# Tuning a minibinder against a Fulvimarina thioesterase

A phenylalanine at the end of an exposed beta strand is the landmark of this site on the target, a predicted thioesterase from Fulvimarina. The binder is a 67-residue miniprotein. Every structure here is a model, and every effect on binding is a computational judgment of that model, not a measurement.

Target sequence: MADLPQREDYPHITEDKLRFADMDRQGHVNNVAFMQFLEQARCEVVYDPDDPLAPEGCAFVVAHIAIDFLDEMIWPGTVETATRVQSVGRSSIKIEQALFQNGKPCAKAFSVVVLTNETNRRSTPLPDEAVARMRALEMSR

Starting binder: GVEIEVNEDIRVRISREGGRARAEFVPRNSELSIILYGKESLISEVIEDFLRALFGLPVELEDIRLN

In silico complex, binder last:
Amino acid sequence: MADLPQREDYPHITEDKLRFADMDRQGHVNNVAFMQFLEQARCEVVYDPDDPLAPEGCAFVVAHIAIDFLDEMIWPGTVETATRVQSVGRSSIKIEQALFQNGKPCAKAFSVVVLTNETNRRSTPLPDEAVARMRALEMSR
Amino acid sequence: GVEIEVNEDIRVRISREGGRARAEFVPRNSELSIILYGKESLISEVIEDFLRALFGLPVELEDIRLN
Repeated sequence: MADLPQREDYPHITEDKLRFADMDRQGHVNNVAFMQFLEQARCEVVYDPDDPLAPEGCAFVVAHIAIDFLDEMIWPGTVETATRVQSVGRSSIKIEQALFQNGKPCAKAFSVVVLTNETNRRSTPLPDEAVARMRALEMSR
Repeated sequence: GVEIEVNEDIRVRISREGGRARAEFVPRNSELSIILYGKESLISEVIEDFLRALFGLPVELEDIRLN
């Protein structure tokens, strides 16, 4: 219980509708779909097209993904993806996420995204505004 | 732990961590690190799903026994 993610510990919640195409032949949501829901929510945090976090000419690249599959998800229904920032580095953001269905934790995830210059493909320091925006998501309160 | 060489471009390292299986994908020409955790009885299925979807490799793995 203490090791399971708690929805209230996350400031950002994304709700997605499960699609029939997400099911495997056994009637459960495909394991790869878990990563796709996590990605959608992560993009909401780091790829806001109306107020971009990345400077022009730069993009975030995913360097690391870890997913712990805790329980299955069942179609039909919805999934809630909870997202918080674990820490902000010089050029990277460490992100914690969890998937919930009807209050049941179904996955816990950790990822690292790196701000990267698109021309030379090298990491680039986060601008101060991006750091401030991401640190506001470090804690739910 | 066990290492499975799926083909010349990707290997999967499988070990036990805290009573759960840990699968680390080690592609030869990518900097992306992917690690998956789950029950030992189900980790082969998780690995197969990811190999098929992300690497285009429709392989079947037998049950994996960890020391």

That landmark is target Phe69. In the starting model, the binder's fourth strand pairs with the target strand leading up to it, through backbone hydrogen bonds from binder residues 33, 35 and 37. Binder Leu36, Val46 and Phe50 gather around the ring, while binder Arg20 forms a salt bridge with target Asp68. The binder's helix also lies against target Asn31, Val32 and Met35.

Each variant is made from the incumbent, the best design so far, and compared with it. Swaps are always in the binder, and target residues are labelled as such.

1. With Asp49 to Ser and Phe50 to Met, predicted binding goes down sharply. The model finds no reliable placement for the binder. Asp49 was hydrogen-bonded to target Asn31, and Phe50 lay against target Asn31, Val32, Met35 and Phe69. A shorter polar group and a flexible chain in place of a ring may undo the helix's hold, though the two effects cannot be separated.

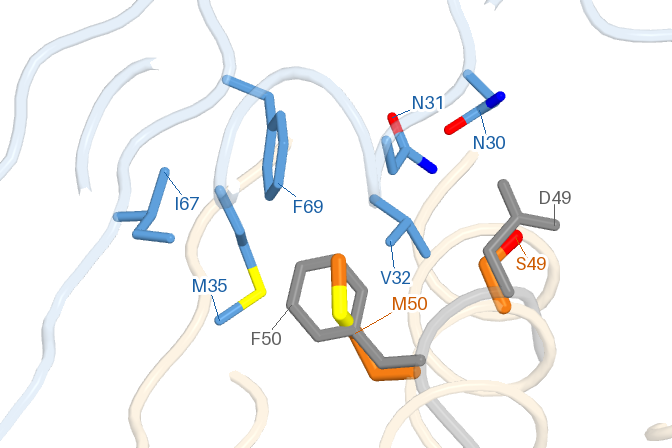
Phe50 to Met and Asp49 to Ser near target Asn31, Val32, Met35 and Phe69, with old side chains gray, new ones orange and target residues blue. Each close-up shows one of several predicted models, with close polar atoms joined by dashes; the discussion ignores those that don't recur across predictions.

2. Carrying Ile35 to Val and Asp49 to Glu, the design is probably a stronger binder, and it becomes the incumbent. Val35 keeps the backbone bonds to target Ile65 and Ile67, but gives up isoleucine's packing on target His64 and Ala66. The longer Glu49 still bonds to target Asn31 and now reaches its backbone too, despite coming close to the like charge of target Asp24. Either swap could account for the gain.

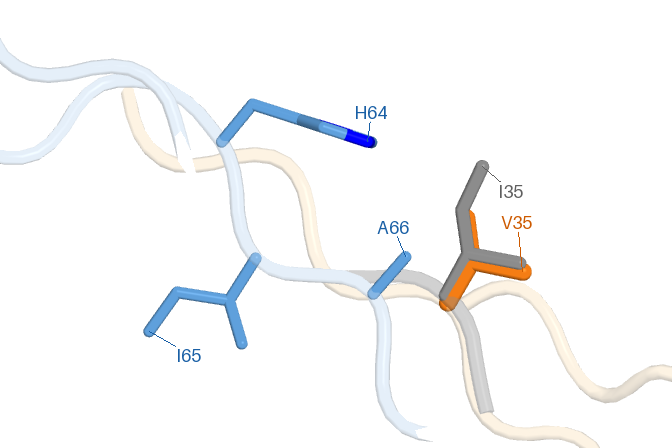
Ile35 to Val beside target His64, Ile65 and Ala66.

3. Together, Leu32 to Met, Ser33 to Thr and Glu49 to Tyr probably leave the binder holding the target far less tightly. No dependable complex emerges. Leu32 rested on target Val62, Ala63 and Ile65, while Ser33 joined the strand pairing and bonded to target His64. A branched threonine might crowd that spot, or a bulky tyrosine might fit poorly beside target Asn31.

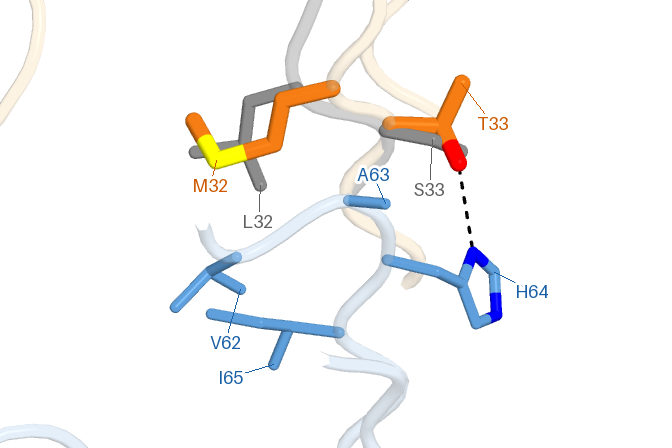
Ser33 to Thr and Leu32 to Met along target Val62, Ala63, His64 and Ile65.

4. Under Leu36 to Ala, Glu45 to Lys and Glu49 to Asp, the interface is predicted to weaken. Lys45 turns a repulsion with target Asp24 into a salt bridge, and Asp49 still bonds to target Asn31, though not to its backbone. Ala36, however, scarcely reaches target Ile67 and Phe69, which leucine covered. A new charge pair does not guarantee a better design when other contacts go with it.

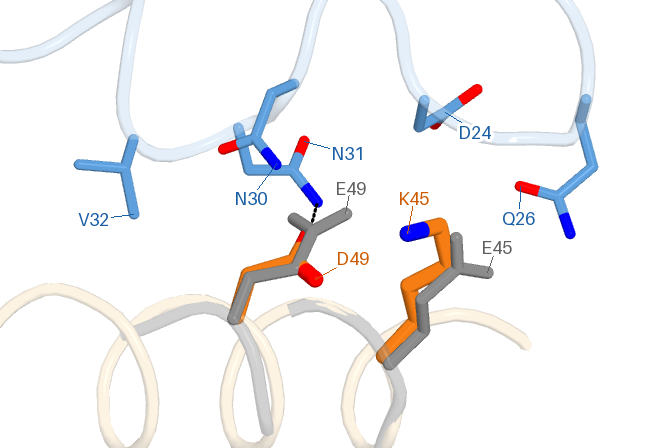
Glu49 to Asp and Glu45 to Lys near target Asp24, Asn30 and Asn31.

5. For the variant with Glu31 to His and Leu57 to Val, we'd expect binding on par with the incumbent's. Both sit in loops. Position 31 only grazes target Ala63 with either side chain, and position 57 has no lasting contact, so the incumbent stays.

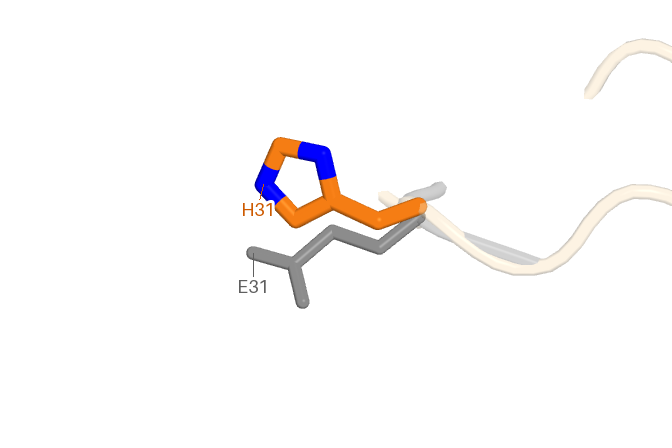
Glu31 to His, with no target residue near enough to be drawn.

6. Where Ser33 to Thr, Tyr37 to Glu and Glu49 to Thr are made, predicted affinity falls steeply. The binder again has no trustworthy position. Tyr37 paired with the backbone of target Ile67 and Phe69 and lay on target Met1 and Asp68, so glutamate would put one negative charge near another. Thr33 and the loss of the acid at 49 recur from variant 3, making both suspects as well.

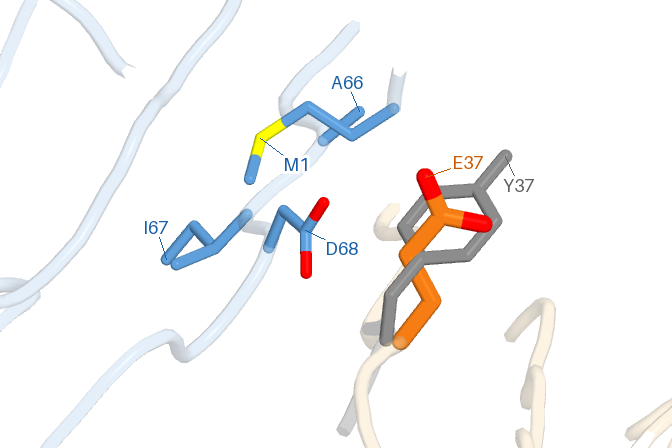
Tyr37 to Glu near target Met1, Ala66, Ile67 and Asp68.

7. With Gly38 to Ala and Leu42 to Lys, computed binding goes up, and this variant takes over as incumbent. Leu42, on the helix, had no stable partner, whereas lysine forms a salt bridge with target Glu72. Ala38 brushes target Phe69 much as glycine did. The bridge is the visible gain, although alanine could also help by stiffening the strand.

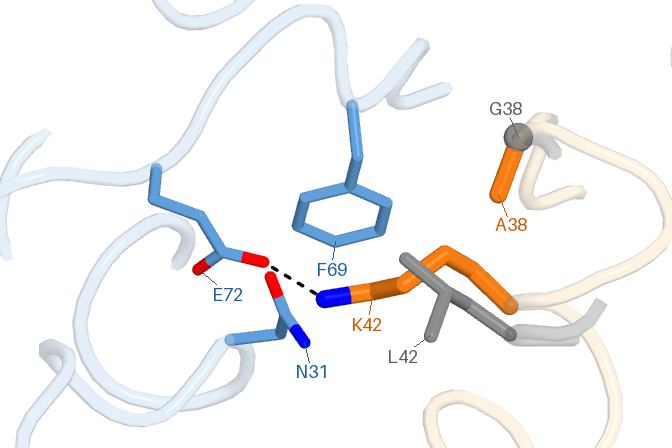
Leu42 to Lys and Gly38 to Ala near target Asn31, Phe69 and Glu72.

8. Carrying Leu36 to Phe and Phe50 to Tyr, the design is probably a weaker binder than the incumbent. Phe36 keeps leucine's contacts and adds target Met35. But Tyr50 retains only target Met35, losing target Asn31, Val32 and Phe69, and Glu49 stops packing on target Asn31. The cluster may have too little room for a second ring plus a hydroxyl.

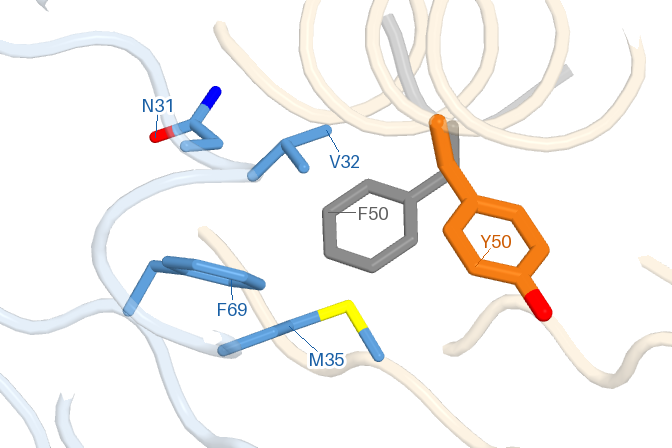
Phe50 to Tyr among target Asn31, Val32, Met35 and Phe69.

9. Arg20 to Glu with Val46 to Arg probably leaves the binder gripping much less tightly. Glu20 faces target Asp68 with a like charge, forfeiting both the salt bridge and a hydrogen bond to the backbone of target Phe69. Arg46 keeps contact with that ring, bonds to target Asn31 and pairs with target Glu72. Yet Leu36 comes off target Ile67, and Phe50 off target Val32. Charge reversal and disturbed packing plausibly outweigh the new polar bonds.

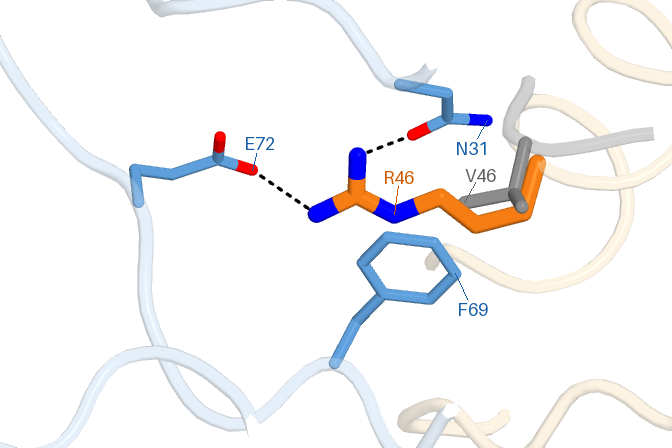
Val46 to Arg near target Asn31, Phe69 and Glu72.

10. Under Arg20 to Lys, Leu36 to Met and Tyr37 to Phe, the modelled interface becomes weaker. Lys20 preserves arginine's salt bridge and hydrogen bond, and Phe37 preserves tyrosine's strand pairing and packing on target Asp68. The visible loss is at Met36, which touches target Phe69 but no longer target Ile67. It is a possible cause, though not an isolated one.

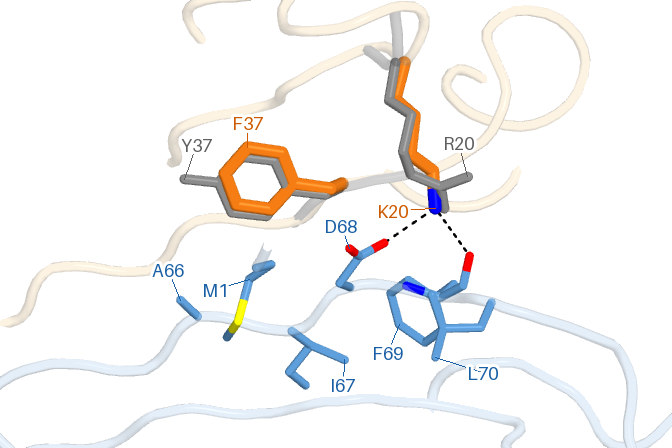
Tyr37 to Phe and Arg20 to Lys near target Ile67, Asp68, Phe69 and Leu70.

11. For the variant with Pro27 to Lys, Arg52 to Lys and Ala53 to Gly, we'd expect stronger binding, so it becomes the incumbent. Positions 27, in the third strand, and 52, in the helix, have no steady hold on the target before or after. Gly53 gives up most of alanine's contact with target Val32, while Glu49 gains packing on target Asn30. The helix may settle differently, but the contacts do not really explain the gain.

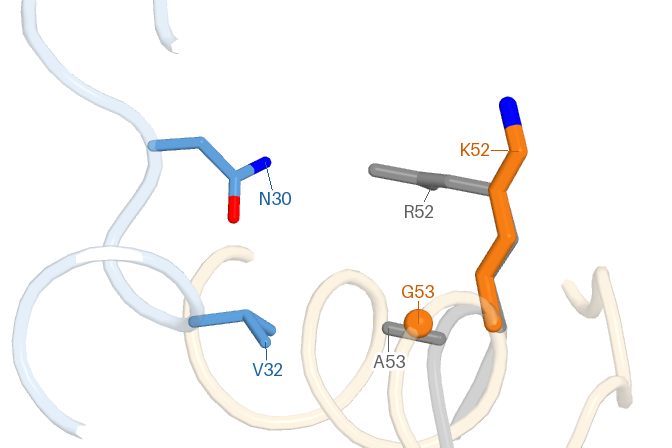
Ala53 to Gly and Arg52 to Lys near target Asn30 and Val32.

12. Where Leu32 to Val and Glu49 to Asp are made, predicted affinity is preserved, with no change of incumbent. Val32 keeps target Val62 but loses target Ala63. Asp49 packs on target Asn31 instead of Asn30, keeps the hydrogen bonds, including the backbone one, and avoids target Asp24. Meanwhile, Glu45 comes near the like charge of target Glu72. These small shifts seem to balance.

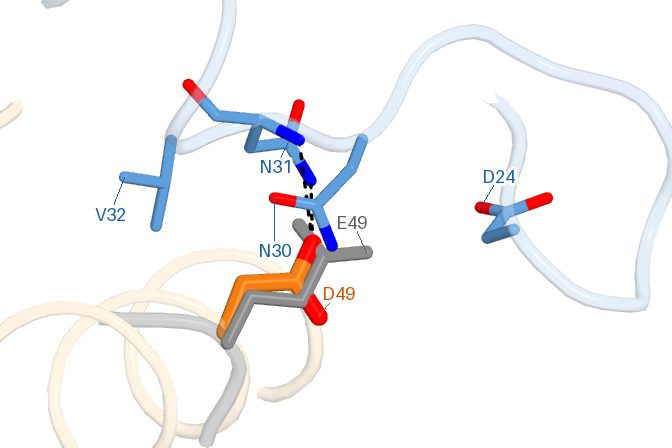
Glu49 to Asp near target Asp24, Asn30, Asn31 and Val32.

13. With Leu32 to Val and Leu36 to Ala, predicted binding goes down. Val32 now hardly meets target Val62 or Ala63, and Ala36 hardly meets target Ile67 or Phe69. Neighbors adjust: Val35 reaches target Ala66, Phe50 reaches target Ile67, and Leu54 moves from target Met35 to Val32. That apparently fails to make up for trimming both leucines.

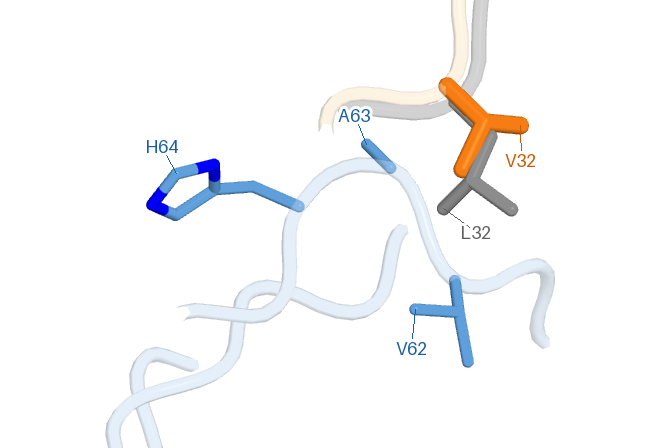
Leu32 to Val beside target Val62, Ala63 and His64.

14. Carrying Glu31 to His and Leu54 to Ile, the design probably binds no differently from the incumbent, which stays. His31 again just skims target Ala63. Ile54 keeps leucine's contact with target Met35 and adds target Val32, suggesting that this hydrophobic patch accepts either shape.

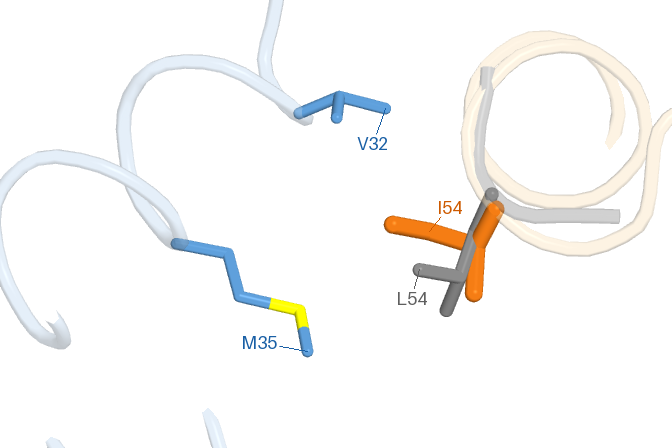
Leu54 to Ile against target Val32 and Met35.

15. Glu49 to Asp with Leu54 to Ile probably leaves the binder holding just as tightly, and neither is kept. Asp49 maintains the hydrogen bonds to target Asn31, and Ile54 again spans target Val32 and Met35. Both swaps conserve the chemistry of their positions, which may be why little changes.

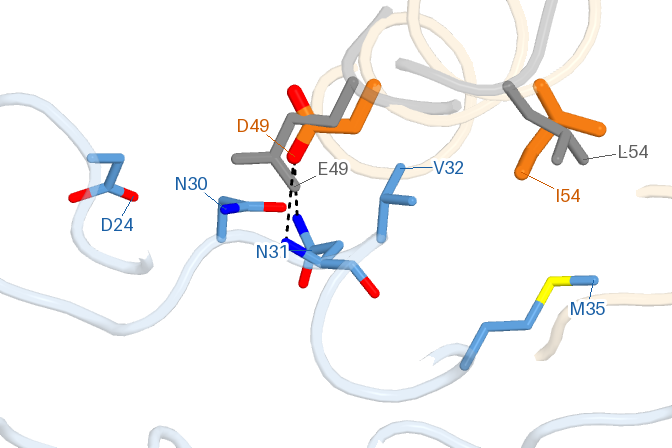
Glu49 to Asp and Leu54 to Ile near target Asp24, Asn30, Asn31, Val32 and Met35.

16. Under Leu36 to Ala and Glu49 to Asp, the predicted interface is neither stronger nor weaker, so the incumbent remains. Ala36 largely lets go of target Ile67 and Phe69, and Leu54 leaves target Met35. However, Phe50 picks up target Ile67, Val35 picks up target Ala66, and Asp49 stays bonded to target Asn31. Leu36 is thus dispensable in some settings, and its removal may not alone explain variants 4 and 13.

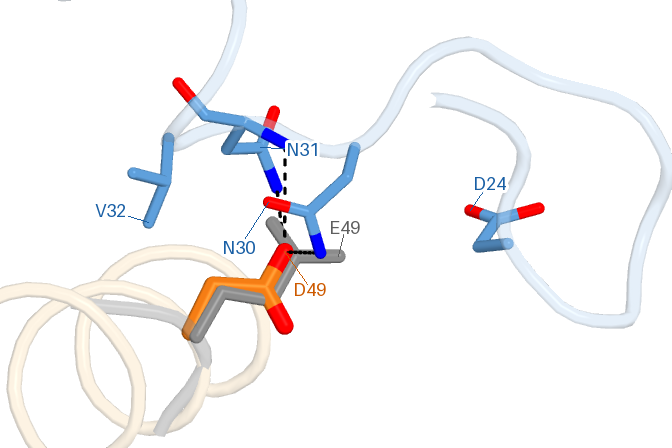
Glu49 to Asp beside target Asp24, Asn30, Asn31 and Val32.

17. For the variant with Glu45 to Gln and Glu49 to Asp, we'd expect binding to match the incumbent's, and the swaps are dropped. Neutral Gln45 only grazes target Asn31, while Asp49 holds its hydrogen bonds there. Neither position now puts a like charge near target Asp24, so that repulsion seems to cost little.

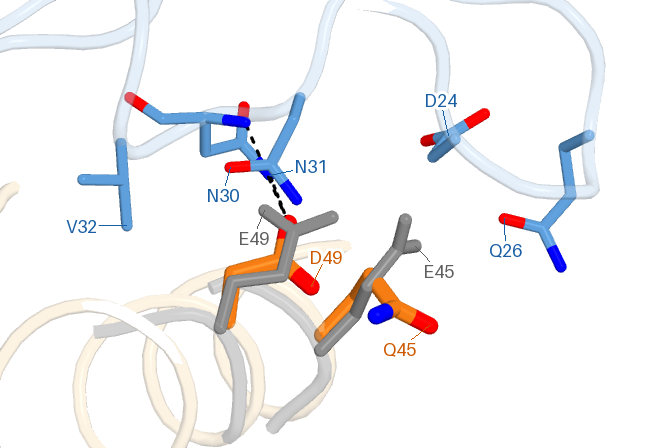
Glu49 to Asp and Glu45 to Gln near target Asp24, Gln26, Asn30 and Asn31.

The best design overall is variant 11, which also carries the swaps of variants 2 and 7. Its interface is modelled with confidence, and it is predicted to bind far better than the starting design.

Final binder: GVEIEVNEDIRVRISREGGRARAEFVKRNSELSIVLYAKESKISEVIEEFLKGLFGLPVELEDIRLN

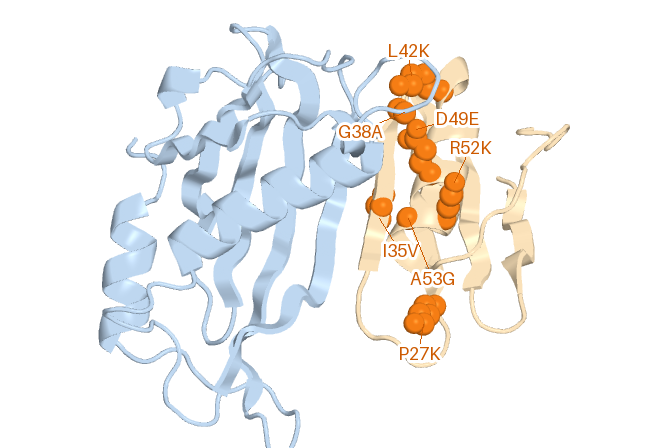
The final complex, with the target pale blue, the binder pale orange and side chains that differ from the start as orange spheres.

The predictions favor a binder that pairs its backbone with target Ala63 through Phe69, here using Ser33, Val35 and Tyr37. They also favor a hydrophobic cluster around target Phe69, Ile67, Val32 and Met35, built from Phe50, Val46, Leu36 and either leucine or isoleucine at 54. Around that core, the preferred design has positive charges at 20 and 42, facing target Asp68 and Glu72. An acid at 49 bonds to target Asn31, with aspartate and glutamate performing alike in the later variants.

The predictions argue against an acid facing target Asp68, against replacing Phe50, Ser33 or the acid at 49, against extra bulk in the cluster, and against shortening Leu32 and Leu36 together. These warnings come from combined swaps, so no single residue is proven responsible. Loop positions 31 and 57 appear tolerant, and relieving the like charges near target Asp24 brings no predicted gain.